Redesigning an antibody Fv against glutaredoxin 1

The target is glutaredoxin 1, a small redox protein from Rickettsia prowazekii. The site is mostly helical, with adjoining loops, and mixes nonpolar and charged side chains. All structures here are computed, and every verdict on binding comes from a prediction, not a measurement.

Target sequence: MNKSILHTIIIYTLASCPYCIKAKALLDKKNVIYEEIEVSNLTQEEKEKFIKKSGGKSTVPQIFIDNMHVGGCDDLFNLEKEGRLDKLLEHQPKN

Starting Fv: VH: QVQLVQSGAEVKKPGASVKVSCKAFGYTFTDGFIHWVRQAPGQGLEWVGWIFPHTGKTNYAQKFQGRVTMTRDTSISTAYMELSRLRSDDTAVYYCARQDLDTMFFLIWGQGTMVTVSS VL: DIQMTQSPSSVSASVGDRVTIACRASESIEDMLNWYQQRPGKAPQLLIYAATNLESGVPSRFSGSGSGTDFTLTINSLQPEDFATYYCQQAHIYPFTFGGGTKLEIK

Modelled complex:
């Protein structure tokens, strides 16, 4: 039984992307731990897998909570506006 | 009432440093970004960078990398911009401006701080 | 870096006139363009965000249009308080960059 691996947040980003910064800032406000993957560092094969996981989207950011595709920056902020983001994050490791 | 209040005008010699303060009122200081934008006399606006007060993370325009340091003190809701090795073309009004977390624009601006660099 | 080119750099107009200010980006910024007004001796103030959205409290005589690389700010029926300098600014990619400004003066 491996409890420490079940709860992850992954965000795919580019350094020059203001929407990526905005999405990360919201996660930072929630004090959750997330893994950031810089898309420019991916191989061609890894980019294809990323796009498939993202529902065919190649844009950044793309956010995954417990392997569920949340979407991009707007999708994350919509969850916050609807009051649903805290529930999705409740089991995440905190800083 | 939401506002940003900046420190007063500064006169410096080339080679010195300046530190401008920006105090926030009427909102939660950690709920957005503080940007710094400067304007040389008679010229347009130039983005310097931002700080995110919640984490202290920063992002600087490449032109200022190595000469600018942005910091904050959350206990007094104040952001700072320090510019070192000043030269005459750093003479400008320096503005702080707030970007709310859910926006991509500068809604609330400080009144500006004139920094004059002259020998 | 994305260069933002404004035109004209200055314009003389009368109260009641219609004025159009253009802003061109060196590459696509989608709709991530903001317009600011700056009165002499004052900080800039947001007029329009995301190309077309009027900020709360801004008079309806201001409007924005465009997407991609070509954007326009239009002021219908100029008022005395509209004589100022106008800046476009892209928020699509860092570093954020501003147009050179358009000074609107009383004729």
């Amino acid at each position: 039984m491996n409890k420490s691996i079940l709860h992850t947040i992954i965000i795919y980003t580019l350094a020059s992307c203001p929407y990526c910064i905005k999405a990360k800032a919201l996660l930072d406000k929630k004090n959750v731990i997330y893994e950031e993957i810089e898309v420019s560092n991916l191989t061609q094969e890894e980019k294809e897998k990323f796009i498939k996981k993202s529902g065919g989207k190649s844009t950044v950011p793309q956010i995954f909570i417990d392997n569920m595709h949340v979407g991009g920056c707007d999708d994350l902020f919509n969850l916050e506006k609807e009051g649903r983001l805290d529930k999705l994050l409740e089991h995440q490791p905190k800083n | 009432q939401v506002q940003l209040v900046q420190s007063g005008a500064e006169v410096k010699k080339p080679g010195a440093s300046v530190k401008v303060s920006c105090k926030a009122f009427g909102y939660t200081f950690t709920d957005g970004f503080i940007h710094w934008v400067r304007q040389a006399p008679g010229q347009g606006l130039e983005w310097v960078g931002w700080i995110f007060p919640h984490t202290g993370k920063t992002n600087y325009a490449q032109k200022f990398q190595g000469r600018v340091t942005m910091t904050r003190d959350t206990s007094i809701s104040t952001a700072y911009m320090e510019l070192s090795r000043l030269r005459s073309d750093d003479t400008a009004v320096y503005y702080c401006a707030r970007q709310d977390l859910d926006t991509m624009f500068f809604l609330i601006w400080g009144q500006g701080t004139m920094v004059t660099v002259s020998s | 870096d994305i260069q933002m080119t404004q035109s004209p750099s200055s314009v003389s107009a009368s109260v009641g006139d219609r004025v159009t200010i253009a802003c061109r980006a060196s590459e696509s910024i989608e709709d991530m363009l903001n317009w600011y007004q700056q009165r002499p001796g004052k900080a800039p103030q947001l007029l329009i965000y995301a190309a077309t959205n009027l900020e709360s409290g801004v008079p309806s005589r201001f409007s924005g249009s465009g997407s991609g690389t070509d954007f326009t700010l239009t002021i219908n029926s100029l008022q005395p308080e509209d004589f100022a300098t106008y800046y476009c600014q892209q928020a699509h990619i860092y570093p954020f960059t501003f147009g050179g400004g358009t000074k609107l003066e009383i004729k």

H: and L: mark the antibody's heavy and light chains, each numbered sequentially, and residues without a prefix are the target's. In the starting model, H:F33, H:W50, H:F52 and H:L101 cover a nonpolar patch formed by I21, A25, L26 and F77. Beside it, H:D31 forms a salt bridge with K29, as does H:K57 with D28. The light chain lies over S16, P18 and Y19.

Step 1. H:M104L + L:A91V is predicted to impair binding relative to the start. The leucine keeps methionine's contacts with P18, Y19 and K22, and the valine, like alanine, only grazes P18. However, L:I93 and L:Y94 stop packing against S16, perhaps because the branched valine shifts their loop. The start remains the working design.

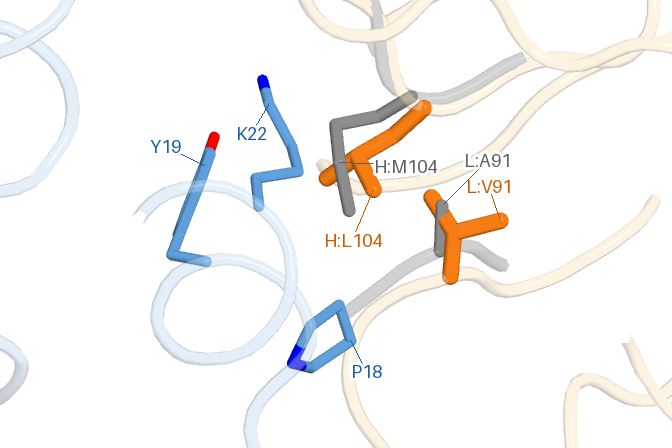
H:M104L + L:A91V beside P18, Y19 and K22, with old side chains gray, new ones orange and target residues blue. These views use one predicted model apiece and draw its polar contacts as dashes; the text counts only contacts that most of the models share.

Step 2. With H:L101F + H:F105L + L:I93S + L:Y94F, predicted binding is far weaker. Previously H:L101 rested on A25, L26 and F77, both light-chain residues met S16, and H:F105 had no lasting contact. The variant cannot be placed reliably on the target, so the cause is unclear, and it is dropped.

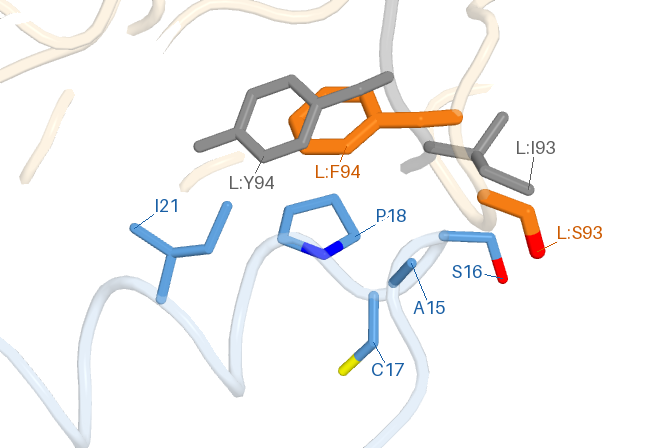
L:Y94F + L:I93S with A15, S16, C17, P18 and I21.

Step 3. H:L101I + H:D102S + H:M104L + L:D31K is predicted to improve binding slightly. H:I101 holds A25 and L26 but leaves F77. H:S102 keeps both the F77 contact and the backbone hydrogen bond to K22, which needs no acidic side chain. H:L104 retains methionine's partners, and L:K31 makes no stable contact. The contacts do not explain the gain, but all four mutations enter the working design.

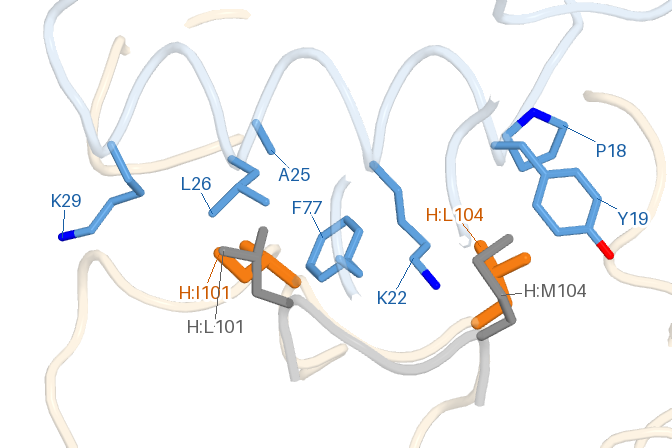
H:L101I + H:M104L with P18, Y19, K22, A25, L26, K29 and F77.

Step 4. After H:H54Q + H:I101Q, predicted affinity decreases sharply. The histidine had hydrogen-bonded to the backbone of D28, and the isoleucine had covered A25 and L26. Polar glutamine plausibly suits that nonpolar patch poorly, but there is no dependable model of the new complex. Neither mutation is kept.

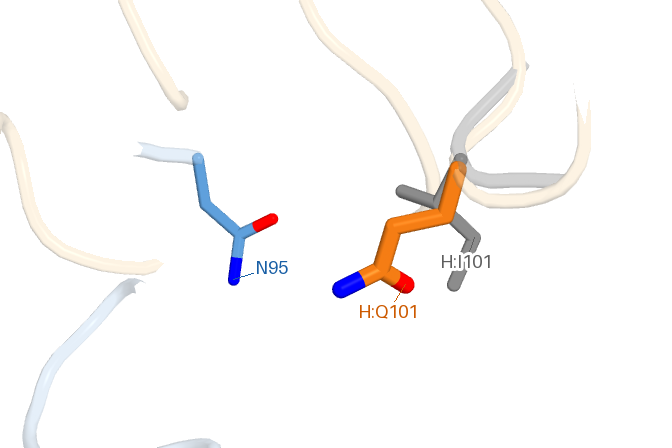
H:I101Q with N95, the old binder overlaid on the new pose.

Step 5. The variant H:H54Y + H:I101F + H:T103L + L:Y94F is predicted to bind far more weakly. H:Y54 hydrogen-bonds to N31 instead of D28, H:F101 extends to K29 and F77, and H:L103 stays marginal. L:F94 preserves the backbone bond with S16 but loses C17 and I21. The salt bridge from H:K57 to D28 also disappears, as does the packing of H:F52 on K29 and H:L104 on P18. The working design stands.

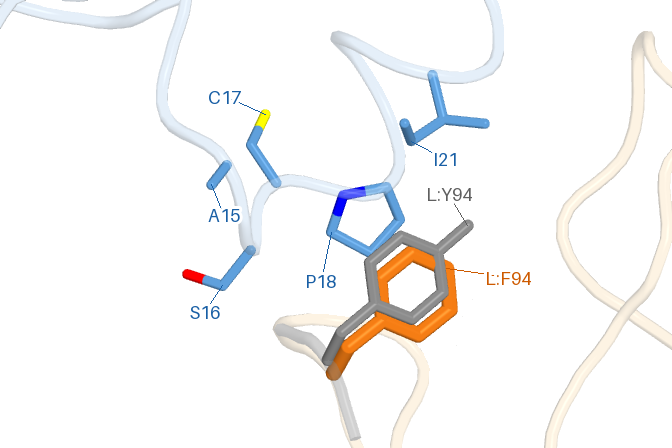
L:Y94F with A15, S16, C17, P18 and I21.

Step 6. H:F52T + L:Y94H makes predicted binding much weaker. H:F52 had lain against A25 and K29, while L:Y94 spanned S16, C17, P18 and I21. Smaller, more polar residues may fail to cover these surfaces, although the new placement is too uncertain to tell. The pair is discarded.

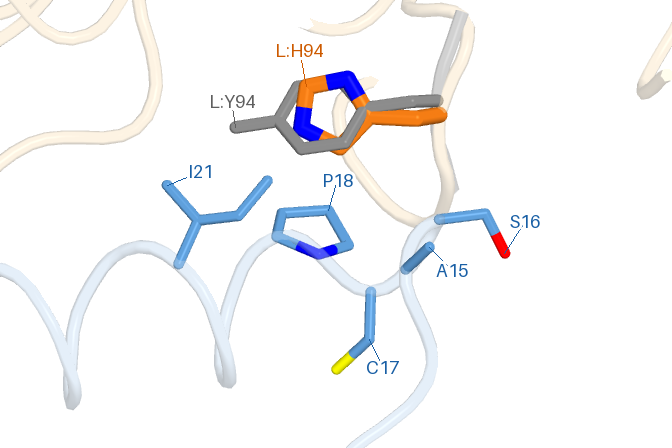
L:Y94H with A15, S16, C17, P18 and I21.

Step 7. Predicted affinity is lower with L:A91V + L:I93S. Valine again only brushes P18, and the small serine gives up isoleucine's packing on S16. Elsewhere, H:I101 gains K29 and F77 while H:F52 loses K29. L:A91V also appears in step 1, which makes it suspect without isolating it. Both mutations are left behind.

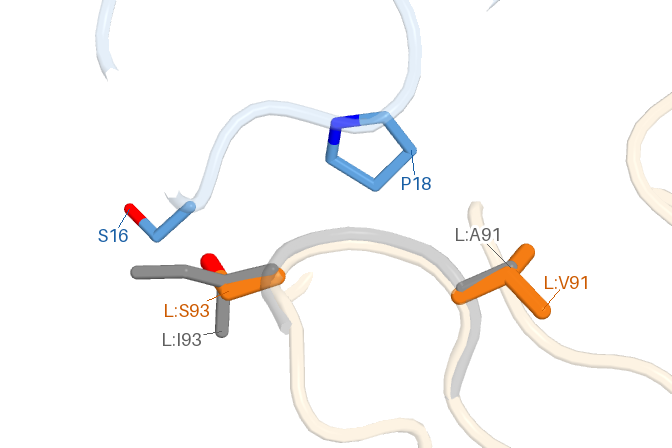
L:I93S + L:A91V with S16 and P18.

Step 8. H:D31Y + L:F96L is predicted to impair binding greatly. Tyrosine lies against K29 but, being uncharged, cannot replace aspartate's salt bridge. Leucine scarcely reaches P18, where phenylalanine offered the aromatic surface that prolines often favor, and L:I93 slips off S16. Either mutation could be responsible, and neither is adopted.

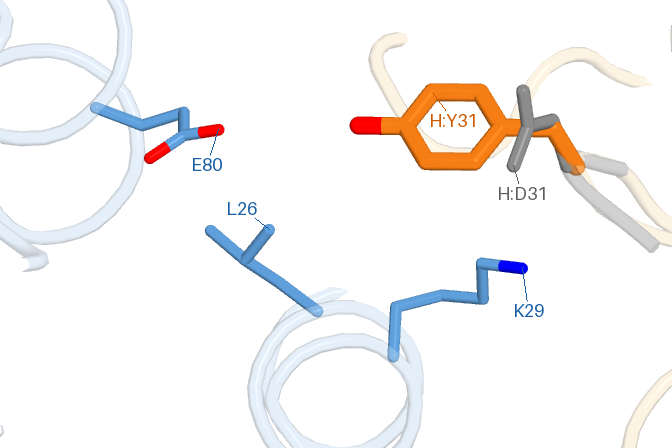
H:D31Y with L26, K29 and E80.

Step 9. With H:H54Y + H:I101F, predicted affinity is far lower, so this half of step 5 is damaging by itself. Tyrosine trades the hydrogen bond to D28 for bonds to N31 and the K29 backbone, and phenylalanine adds K29 and F77. Meanwhile H:F52 loses K29, H:S102 loses F77 and L:Y94 loses C17. The larger rings may gain their contacts by displacing neighbors. The working design is unchanged.

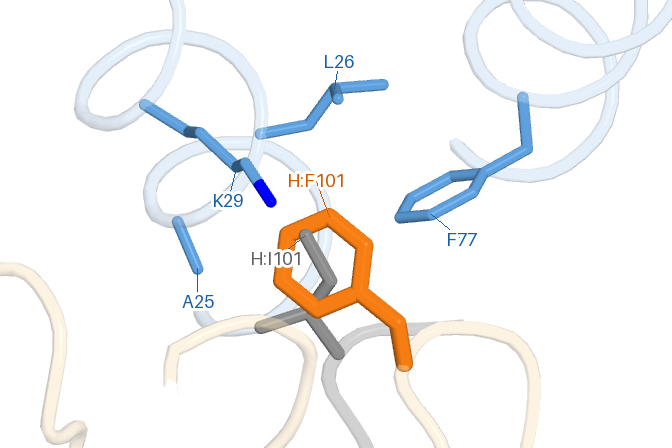
H:I101F with A25, L26, K29 and F77.

Step 10. For H:H54R + H:I101V + H:T103D + L:H92Y, predicted binding is much weaker. Arginine lacks histidine's bond to the D28 backbone, valine reaches F77 but not L26, and the other two remain peripheral. H:K57 loses its salt bridge with D28 and sits near K24, where the like charges probably repel. The set is rejected.

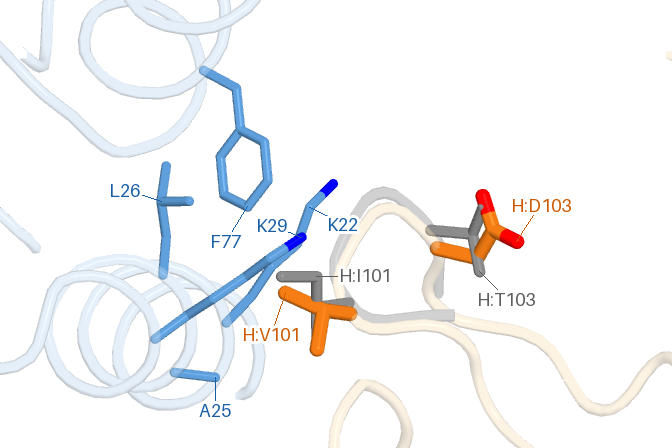
H:I101V + H:T103D with K22, A25, L26, K29 and F77.

Step 11. With L:M32D + L:I93M, predicted affinity increases. Aspartate keeps the packing against Y19 and adds a hydrogen bond, a natural pairing of carboxylate and tyrosine hydroxyl. L:M93 rests on S16 as isoleucine did. The new bond is a likely contributor, though neither mutation is tested alone. Both join the working design.

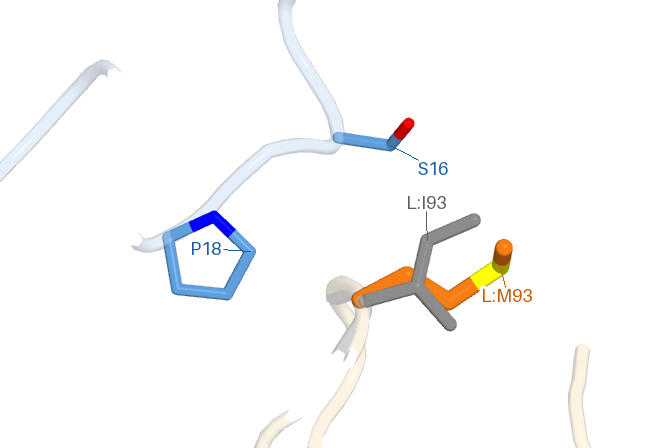
L:I93M with S16 and P18.

Step 12. The variant L:E30R + L:E55Q is predicted to bind slightly more tightly. Neither glutamate had a persistent target contact; now arginine just skims Y19, while glutamine remains unengaged. The pair removes negative charge, but the contacts offer little explanation. Both are carried forward.

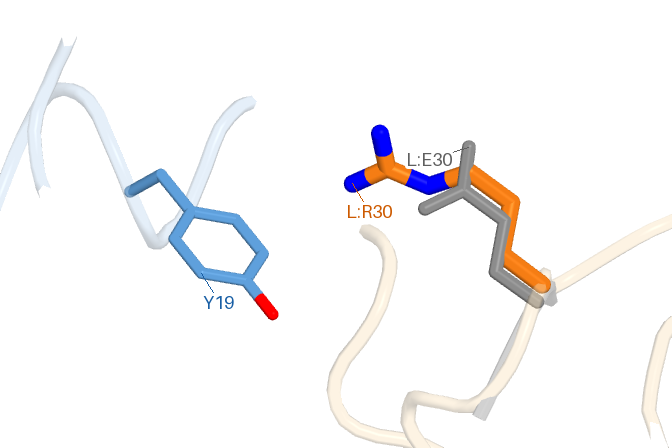
L:E30R with Y19.

Step 13. H:F52Y + H:T103Y leaves predicted binding about the same. H:Y52 adds a hydrogen bond to the A25 backbone, but K29 loses its packing with this position and H:H54, along with a hydrogen bond from H:T30. H:Y103, like threonine, hardly meets K22. Gains and losses may cancel, and the working design stays as it is.

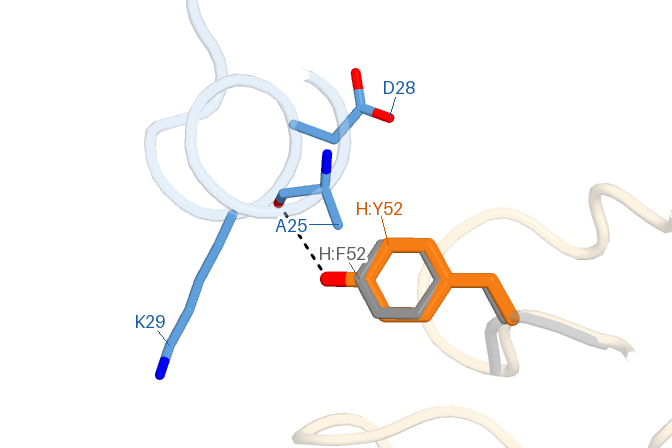
H:F52Y with A25, D28 and K29.

Step 14. Predicted affinity is slightly higher with H:G32A + H:L107D. Neither position contacts the target consistently, before or after, so the effect may be indirect, perhaps through loop shape. Both mutations are kept.

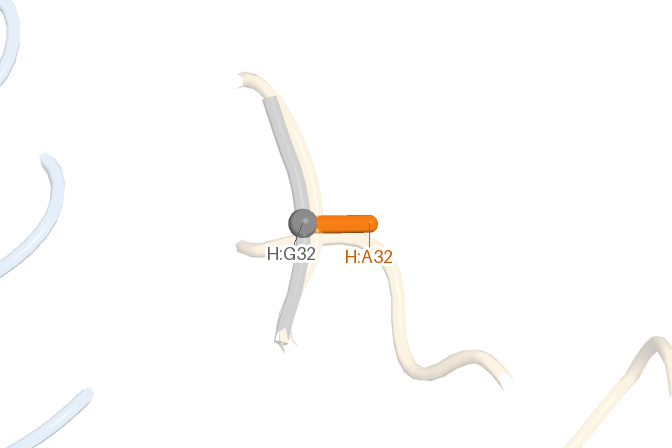
H:G32A, with no target residue near enough to draw.

Step 15. H:F52V + H:I101Q + L:D32F + L:F96M is predicted to impair binding severely. It removes the rings that met A25 and P18, the nonpolar side chain on L26 and F77, and the aspartate bonded to Y19. No reliable complex emerges to separate these effects, and the set is dropped.

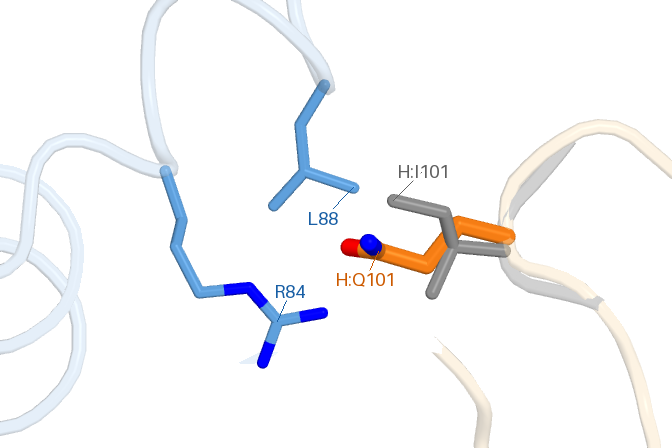
H:I101Q with R84 and L88, the old binder overlaid on the new pose.

The best design overall is the working design from step 14, which is predicted to bind far more tightly than the start. It carries H:G32A + H:L101I + H:D102S + H:M104L + H:L107D + L:E30R + L:D31K + L:M32D + L:E55Q + L:I93M.

Final Fv: VH: QVQLVQSGAEVKKPGASVKVSCKAFGYTFTDAFIHWVRQAPGQGLEWVGWIFPHTGKTNYAQKFQGRVTMTRDTSISTAYMELSRLRSDDTAVYYCARQDISTLFFDIWGQGTMVTVSS VL: DIQMTQSPSSVSASVGDRVTIACRASESIRKDLNWYQQRPGKAPQLLIYAATNLQSGVPSRFSGSGSGTDFTLTINSLQPEDFATYYCQQAHMYPFTFGGGTKLEIK

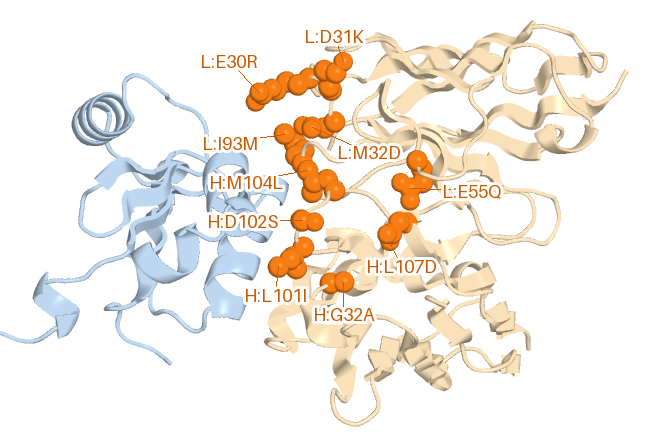
The final complex, with the target pale blue, the binder pale orange and side chains that differ from the start as orange spheres.

The predictions favor a nonpolar core, with aromatic H:F33, H:W50 and H:F52 over I21 and A25, a medium aliphatic residue such as H:I101 on A25, L26 and F77, and H:L104 across P18, Y19 and K22. They also favor L:Y94 and L:F96 around P18, methionine or isoleucine at L:93 against S16, and backbone bonds from H:S102 to K22 and from L:Y94 to S16. At the edges they prefer matched polar partners: acidic H:D31 for K29, basic H:K57 for D28, H:H54 for the D28 backbone and L:D32 for Y19.

Because mutations always come in groups here, the cautions are tentative. The predictions disfavor variants that remove the ring at H:52 or L:96, put phenylalanine, glutamine or valine at H:101, introduce L:V91 or L:S93, or replace H:D31, H:H54 or L:Y94.